Fitting a helical minibinder to a bacterial DUF1573 domain

How does a helix grip a surface that mixes greasy, polar and charged groups? On this bacterial DUF1573 domain-containing protein, isoleucines and prolines lie among serines, asparagines and charged side chains. A binder must cover the nonpolar patches without stranding polar groups away from water.

Target sequence: MKKLLLALAFIATGTFAFAQESNPNSPEISFETETIDYGTIDQGADGKREFVFTNTGKEPLIISNAQGSCGCTVPTWPREPIAPGEKAAIKVKYDTKRVGPFTKSVTIHSNAATSTKVIRIKGNVKKPEQVKTTPEKADKTSMMEESK

The starting binder, 63 residues long: SLTAMFIEIVRRIIAELERRLAAGGGRREDAMIRNMLIRLYYTRWMLKRMKREEDREEAAANQ

Backbone model:
């Protein structure tokens, strides 16, 4: 009973003190790369990439949110604290059904000294190339097909 | 256990705050929610560490 009450008081006090001040030992989020270029990929190809980072500070790094610049770019981040010196990753999934060049960002919020961090993906999604018409049905659908 | 009860309470608060952040709000409100989530993620992590220590002590006592 008494030990649990002391633990709860310590936890509550610690969480308040932890968040209040600028701190030279603050966690810091350091990415191995801040931009991943998918290159040219086929429509429907694997859209998953990972941004590996290290906590280079001396206190636990906690990510509160990661948000893509569009619904086509979906981040996943660890909810657990990342200990000093440890590595983790932001996983990003791009919707590769979207044809064409892309440049998208993910905004990461955390308790790091750099509290708002932006990472980027870019690339080009191509449709499978249509080769010349074969002897079967060389028919161009014109008026009845939606162009999208 | 009491520690497990507190973990569940914190989990529910986190889930509600995450829902509010996803729905979007004012810039100031979202920043406040993000700060609260930082504290709650740390608190949940500490509680889970306490639970693991309790389980380890319990296992040792049953040996």
């Amino acid at each position: 009973m008494k030990k649990l009450l002391l633990a709860l008081a310590f936890i509550a006090t610690g969480t308040f003190a932890f968040a209040q001040e600028s701190n030279p030992n603050s966690p810091e989020i350091s990415f191995e790369t801040e931009t991943i270029d998918y290159g040219t990929i086929d429509q429907g190809a694997d859209g998953k990439r990972e941004f590996v980072f290290t906590n280079t500070g001396k206190e636990p790094l906690i990510i509160s949110n990661a948000q893509g610049s569009c619904g086509c770019t979906v981040p996943t981040w660890p909810r657990e604290p990342i200990a000093p010196g440890e590595k983790a990753a932001i996983k990003v999934k791009y919707d590769t059904k979207r044809v064409g060049p892309f440049t998208k960002s993910v905004t990461i919020h955390s308790n790091a000294a750099t509290s708002t961090k932006v990472i980027r993906i870019k690339g080009n999604v191509k449709k499978p190339e249509q080769v010349k018409t074969t002897p079967e049905k060389a028919d161009k659908t014109s008026m009845m097909e939606e162009s999208k | 256990s009491l520690t497990a009860m507190f973990i569940e309470i914190v989990r529910r608060i986190i889930a509600e705050l995450e829902r509010r952040l996803a729905a979007g709000g004012g810039r100031r409100e979202d920043a406040m929610i993000r700060n609260m989530l930082i504290r709650l993620y740390y608190t949940r992590w500490m509680l889970k560490r306490m639970k693991r220590e309790e389980d380890r002590e319990e296992a040792a006592a049953n040996q």

All structures and outcomes here are computed predictions, plausible but untested by experiment. Every replacement is in the binder, and each design is compared with the incumbent, the best so far.

Problem. In the binder's second helix, Tyr42 rests on target Ile62 and Thr43 on target Ile11. Classify the predicted effect of Y42I+T43F on binding as increased, decreased or unchanged.

Solution. Greatly decreased, so the starting design stays. The model finds no reliable placement for the variant. Isoleucine may cover Ile62 less well than a broad ring, though this pair alone cannot assign blame.

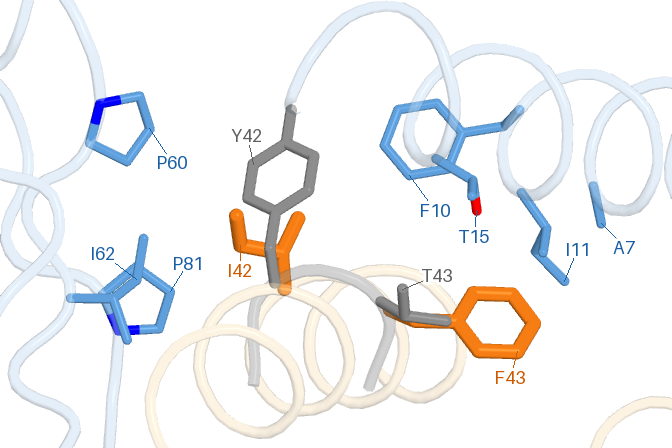
Y42I+T43F near target Ile11, Pro60 and Ile62, with old side chains gray, new ones orange and target residues blue. Throughout, dashed lines are the polar contacts of just the one model drawn; a bond that most other predictions lack is treated as absent in the text.

Problem. Leu21, in the first helix, lies against target Asn65, and Tyr41, in the second, against target Ile62 and Arg79. Might L21F+Y41F be expected to bind more poorly?

Solution. Yes, much poorer binding is expected, and no dependable complex emerges. A ring at 21 may crowd a polar spot, or the hydroxyl at 41 may be missed.

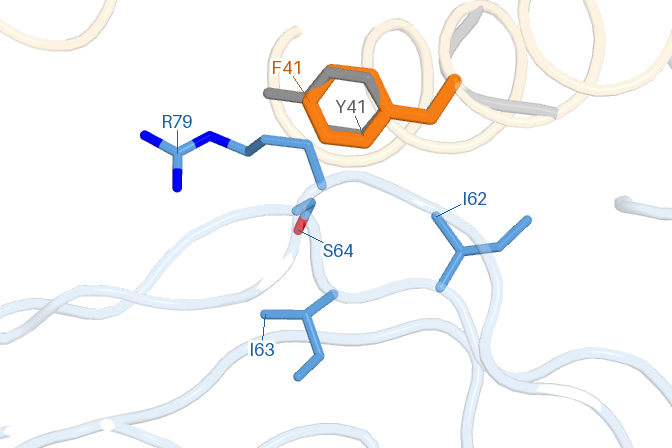
Y41F beside target Ile62, Ser64 and Arg79.

Problem. Arg39, in the second helix, grazes target Thr15, Phe16 and Ala19, while Thr43 meets target Ile11. Rate R39N+T43F as a modification to predicted binding.

Solution. Neutral, most likely, and the incumbent stays. Asn39 brushes Thr15, and Phe43 keeps the Ile11 contact. Since Phe43 is tolerated here, Y42I becomes the likelier culprit in the first design.

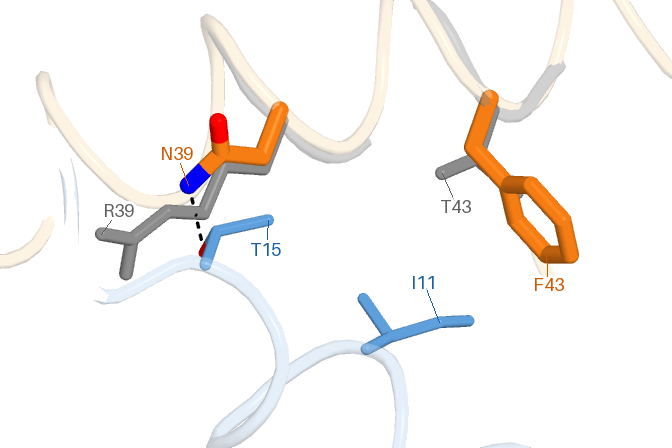
R39N+T43F beside target Ile11 and Thr15.

Problem. Phe6, in the first helix, leans on target Leu8, and Arg39 skims the target around Phe16. If the incumbent acquires F6L+R39Y, which way would predicted binding move?

Solution. Probably nowhere, and neither replacement is kept. Leu6 and Tyr39 make no lasting contact, which suggests that these touches on the target's hydrophobic N-terminal stretch contribute little.

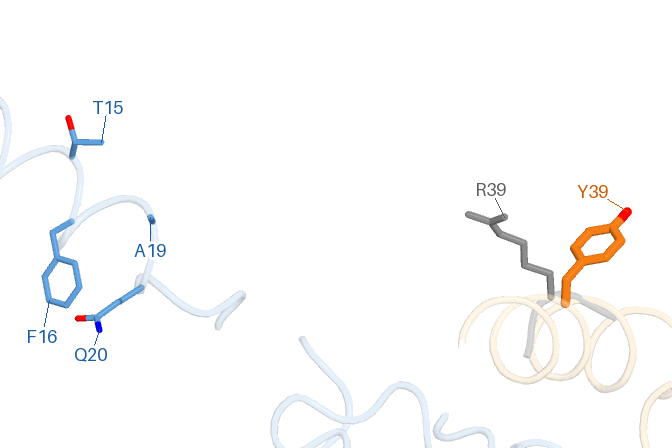
R39Y near target Thr15, Phe16 and Ala19.

Problem. Leu2, at the start of the first helix, touches target Leu4, and Arg39 has only its glancing contacts. Does L2A+R39E leave predicted binding unchanged?

Solution. No, it goes up, and this design becomes the incumbent. Neither Ala2 nor Glu39 holds the target steadily, so contacts do not explain the gain. Reducing the binder's positive charge is one possible cause.

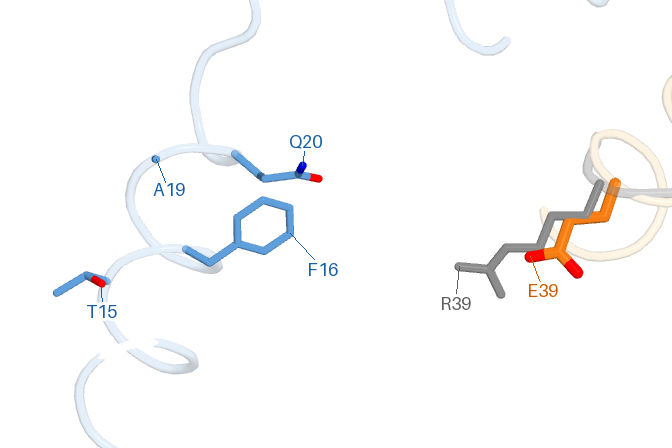
R39E near target Thr15, Phe16 and Ala19.

Problem. In the second helix, Arg34 lies across target Ser64, Asn65 and His109, and Ile38 sits against target Ile62, Ser64 and Asn111. Classify the predicted effect of R34Y+I38V on binding.

Solution. Sharply decreased, with no trustworthy bound arrangement. Tyrosine lacks arginine's flexibility and charge, and valine is a carbon shorter than isoleucine, so either could spoil a close fit.

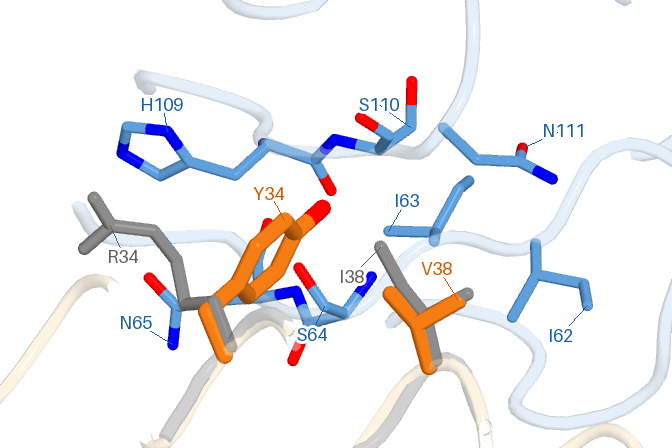
R34Y+I38V among target Ile62, Ser64, Asn65, His109 and Asn111.

Problem. Tyr41 covers target Ile62, Ser64 and Arg79, while Glu29 and Glu58, on the same helix, have no stable partner. Might E29Q+Y41K+E58A be expected to bind more poorly?

Solution. Yes, poorer binding is expected, and the incumbent stays. The binder shifts: Lys41 rests on Ile62 and hydrogen-bonds to the Arg79 backbone, and Tyr42 gains target Pro60. Gln29 and Ala58 make no steady contact. The new contacts look useful, so the cost may lie in losing two acids while adding a base.

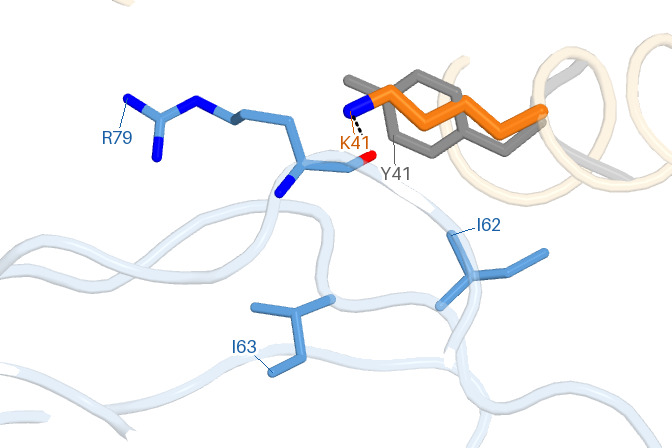
Y41K beside target Ile62, Ile63 and Arg79.

Problem. Leu21 meets target Asn65, Arg27 in the second helix has no regular partner, and Tyr41 covers target Ile62, Ser64 and Arg79. Rate L21Q+R27E+Y41K as a modification to predicted binding.

Solution. Highly beneficial, most likely, and all three are carried forward. Gln21 hydrogen-bonds to the Ser64 backbone, Lys41 again meets Ile62 and the Arg79 backbone, and Glu27 stays free. As the binder shifts, its Tyr42 and Trp45 reach target Pro60, and its Arg44 forms a salt bridge with target Glu80. The bridge from binder Glu18 to Arg79 is lost, as is binder Ile38's contact with Ile62.

Lysine suits this spot in principle, since its carbon chain can cover isoleucine while its amine reaches a backbone carbonyl. Yet the previous design also had Lys41, so the benefit evidently depends on the accompanying replacements.

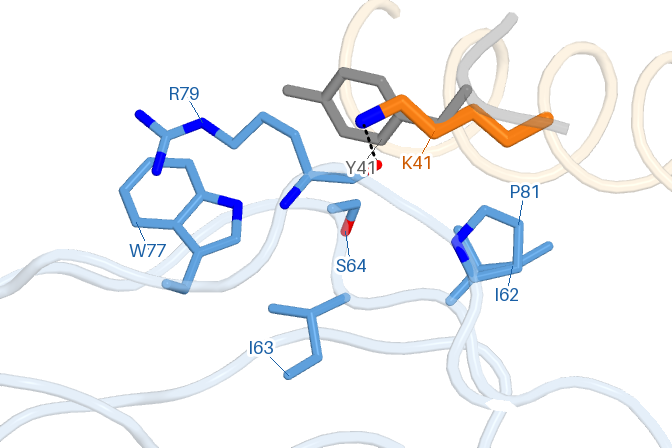
Y41K beside target Ile62, Ser64, Trp77 and Arg79.

Problem. Glu18, in the first helix, now just grazes target Arg79, Ile38 sits on target Ser64, Ser110 and Asn111, and Arg44 pairs with target Glu80. If the incumbent acquires E18D+I38M+R44H, which way would predicted binding move?

Solution. Far downward, most likely. Asp18 still grazes Arg79, Met38 trades Ser64 for Ile62, and binder Arg34 loses target His109. His44, shorter and mostly uncharged, loses the salt bridge. Both that loss and the disturbed packing may contribute.

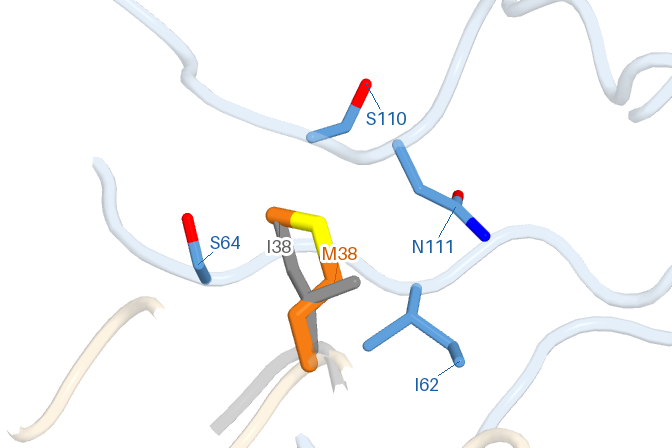
I38M among target Ile62, Ser64, Ser110 and Asn111.

Problem. Gln21 bonds to the backbone of target Ser64, Arg34 spans target Ser64, Asn65 and His109, and Ile38 adjoins target Ser110 and Asn111. Does Q21R+R34Q+I38L leave predicted binding unchanged?

Solution. No, it falls steeply, and the model cannot settle on a complex. All three residues converge on Ser64, where changes in length or branching plausibly disrupt the fit.

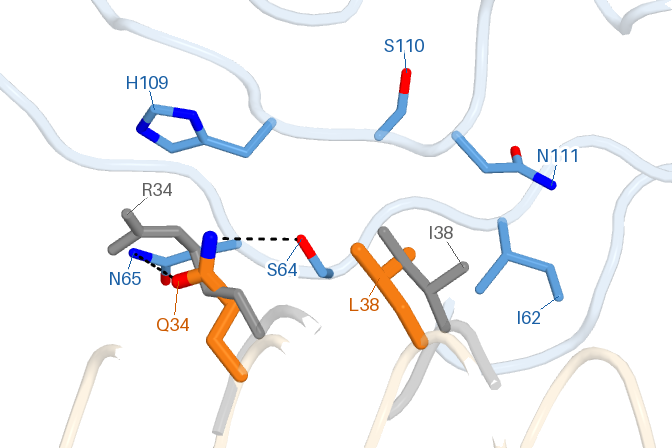
R34Q+I38L near target Ser64, Asn65, His109 and Ser110.

Problem. Arg28 and Asn35, both in the second helix, have no steady contact with the target. Classify the predicted effect of R28E+N35P on binding.

Solution. Increased, and this design becomes the incumbent. Neither new residue engages the target, but binder Gln21 now rests on target Asn65, and binder Asp30 hydrogen-bonds to it. The effect seems indirect: proline may bend the helix usefully, or the charge reversal may help.

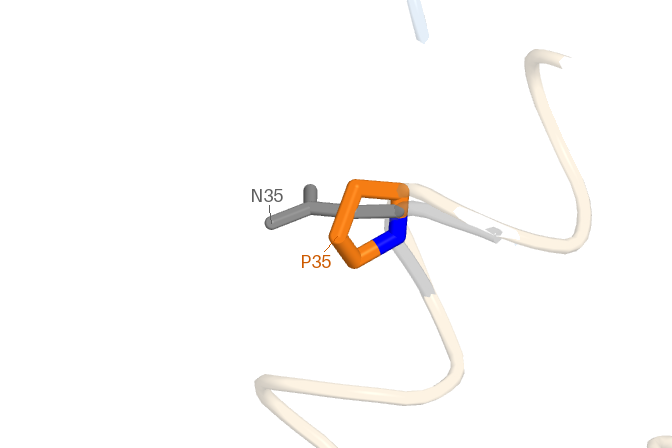
N35P, with no target residue near enough to be drawn.

Problem. Lys41 lies on target Ile62 and bonds to the backbone of target Arg79, while Tyr42 covers target Pro60 and Ile62. Might K41D+Y42L be expected to bind more poorly?

Solution. Yes, far poorer binding is expected, with no credible docking. Aspartate is short and cannot ordinarily donate a hydrogen bond to a carbonyl, and leucine offers proline no flat ring.

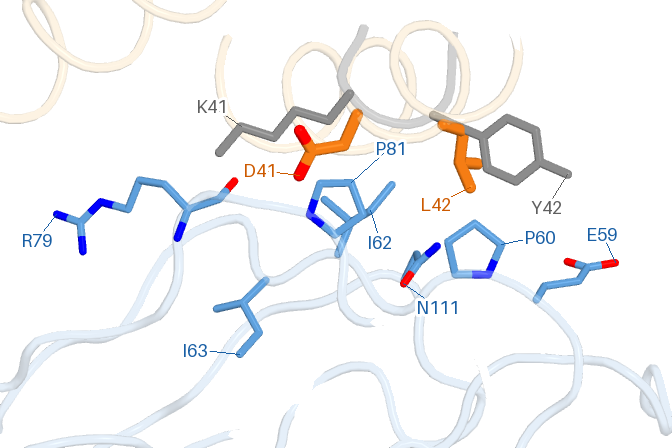
K41D+Y42L near target Pro60, Ile62 and Arg79.

Problem. Glu27 brushes target Gln67, Asp30 bonds to target Asn65, and Tyr42 covers target Pro60 and Ile62. Rate E27Q+D30A+Y42K as a modification to predicted binding.

Solution. Very harmful, most likely. Gln27 and Ala30 have no stable partners, Lys42 keeps only Ile62, and binder Gln21 slips off Asn65. Weakening both ends of the interface probably explains the result.

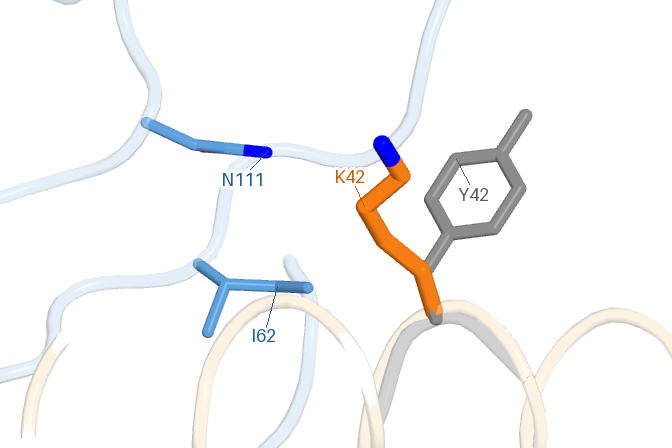
Y42K beside target Ile62 and Asn111.

Problem. Glu18 grazes target Arg79, Arg34 spans target Ser64, Asn65 and His109, and Lys41 holds target Ile62 and the Arg79 backbone. If the incumbent acquires E18A+R34S+K41F, which way would predicted binding move?

Solution. Steeply downward, most likely, and the binder's position becomes uncertain. Serine is presumably too small to replace arginine's packing, and a phenylalanine side chain cannot supply lysine's hydrogen bond.

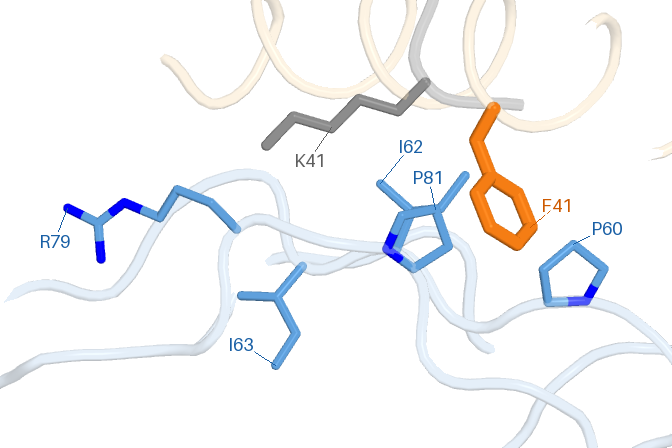
K41F near target Pro60, Ile62 and Arg79.

Problem. Asp30 hydrogen-bonds to target Asn65, and Lys41 to the backbone of target Arg79 while resting on target Ile62. Does D30Y+K41E leave predicted binding unchanged?

Solution. No, it drops heavily, with no convincing complex. Glutamate would put negative charge near a carbonyl and target Glu80, while tyrosine may be too bulky for aspartate's role.

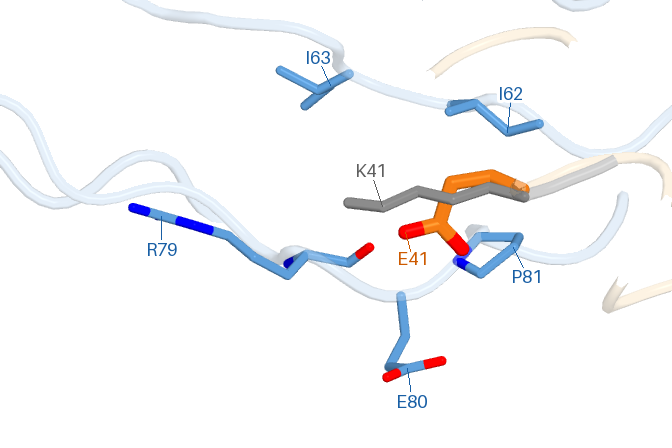
K41E near target Ile62, Arg79 and Glu80.

Problem. Leu37, in the second helix, skims target Ile62 and Ser64, Ile38 meets target Ser64, Ser110 and Asn111, and Lys41 holds target Ile62 and Arg79. Classify the predicted effect of L37F+I38M+K41F on binding.

Solution. Strongly decreased, and no placement is dependable. Extra hydrophobic bulk may crowd this partly polar surface while leaving the Arg79 carbonyl unpaired.

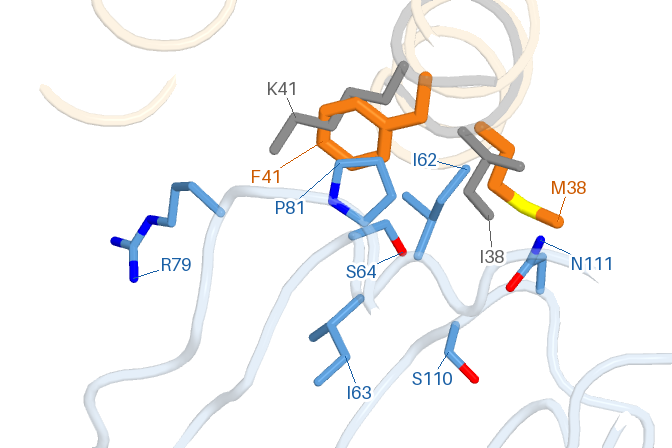
I38M+K41F near target Ile62, Ser64, Arg79 and Asn111.

Problem. Ile7, in the first helix, has no steady target contact, Lys41 holds target Ile62 and the Arg79 backbone, and Arg44 pairs with target Glu80. Might I7L+K41Y+R44Q be expected to bind more poorly?

Solution. Yes, much poorer binding is expected. Leu7 and Gln44 make no lasting contact, while Tyr41 spreads over target Ile62, Ile63, Ser64 and Arg79. The binder's Glu18 regains Arg79, its Ile38 regains Ile62, and its Gln21 bonds to target Asn65. However, its Asp30 and Arg34 leave Asn65, and its Tyr42 leaves target Pro60. The gains apparently cannot repay these losses, the missing backbone bond and the broken Glu80 bridge.

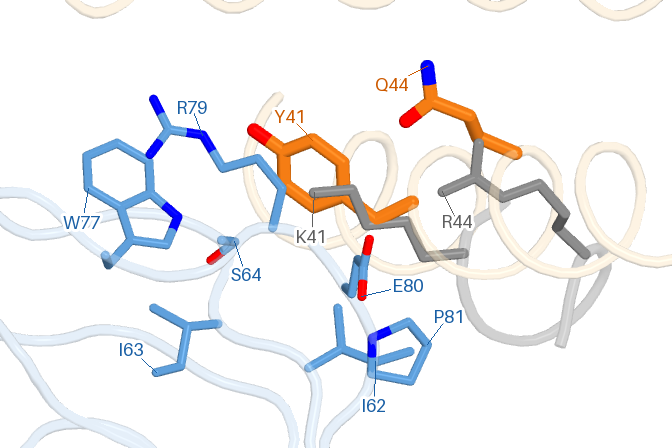
K41Y+R44Q near target Ile62, Arg79 and Glu80.

Problem. Asp30 bonds to target Asn65, and Arg34 spans target Ser64, Asn65 and His109. Rate D30T+R34Y as a modification to predicted binding.

Solution. Very harmful, most likely. Thr30 loses contact, but Tyr34 keeps all three neighbors and bonds to Asn65. Binder Gln21 swaps packing on Asn65 for a hydrogen bond and reaches target Trp77. These contacts do not readily explain so large a drop; the two lost charges may matter.

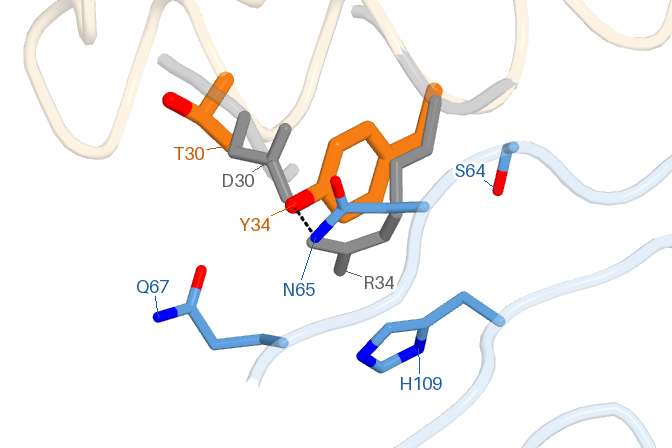
D30T+R34Y beside target Ser64, Asn65, Gln67 and His109.

Problem. Glu27 lightly touches target Gln67, and Ile38 nestles against target Ser64, Ser110 and Asn111. If the incumbent acquires E27Q+I38F, which way would predicted binding move?

Solution. Far downward, most likely, without a reliable bound arrangement. The ring may not fit isoleucine's niche, although the lost charge at 27 could also count.

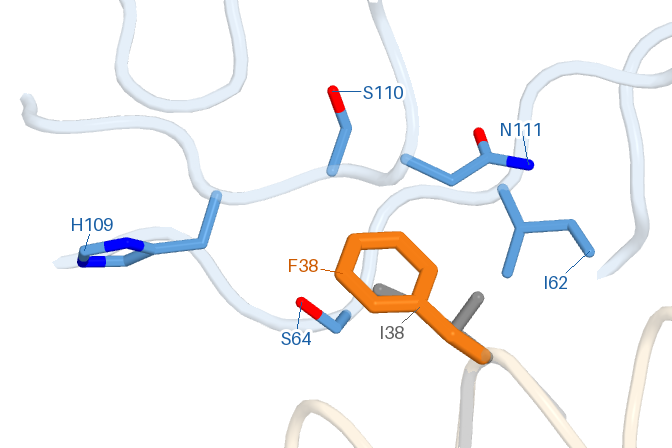
I38F among target Ser64, His109, Ser110 and Asn111.

The best design overall carries L2A+L21Q+R27E+R28E+N35P+R39E+Y41K. It is predicted to bind far better than the start, with a confidently modelled interface.

Final sequence: SATAMFIEIVRRIIAELERRQAAGGGEEEDAMIRPMLIELKYTRWMLKRMKREEDREEAAANQ

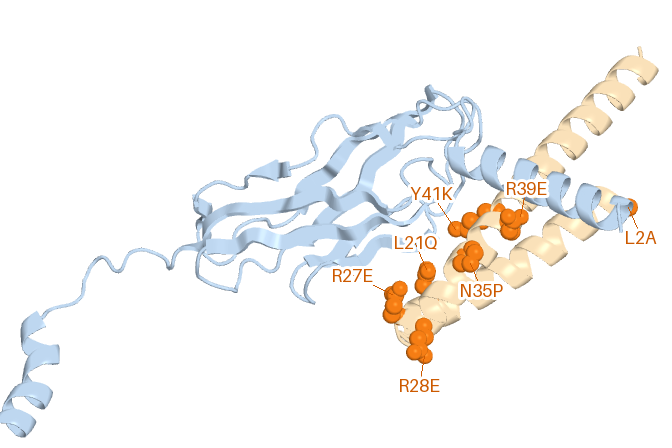
The final complex, with the target pale blue, the binder pale orange and side chains that differ from the start as orange spheres.

The predictions favor polar partners for the target's Ser64 and Asn65: binder Gln21 and Asp30 supply hydrogen bonds, and the long Arg34 lies across both target residues and His109. They favor isoleucine at binder position 38, against target Ser64, Ser110 and Asn111, since every design with valine, leucine, methionine or phenylalanine there fares much worse. Farther along, they favor aromatic binder residues, Tyr42 over target Pro60 and Ile62 and Trp45 over Pro60 and Pro81, though Trp45 is never varied. Long basic side chains complete the interface, with binder Lys41 reaching the target's Arg79 backbone and binder Arg44 pairing with Glu80.

The predictions disfavor acids or phenylalanine at 41, loss of the ring at 42, and replacement of Asp30, Arg34 or Arg44. Contacts with the target's N-terminal stretch appear dispensable. Each improvement also turns a peripheral binder arginine into glutamate, hinting that surplus positive charge is best avoided. Because replacements always come in groups, each of these preferences remains an inference.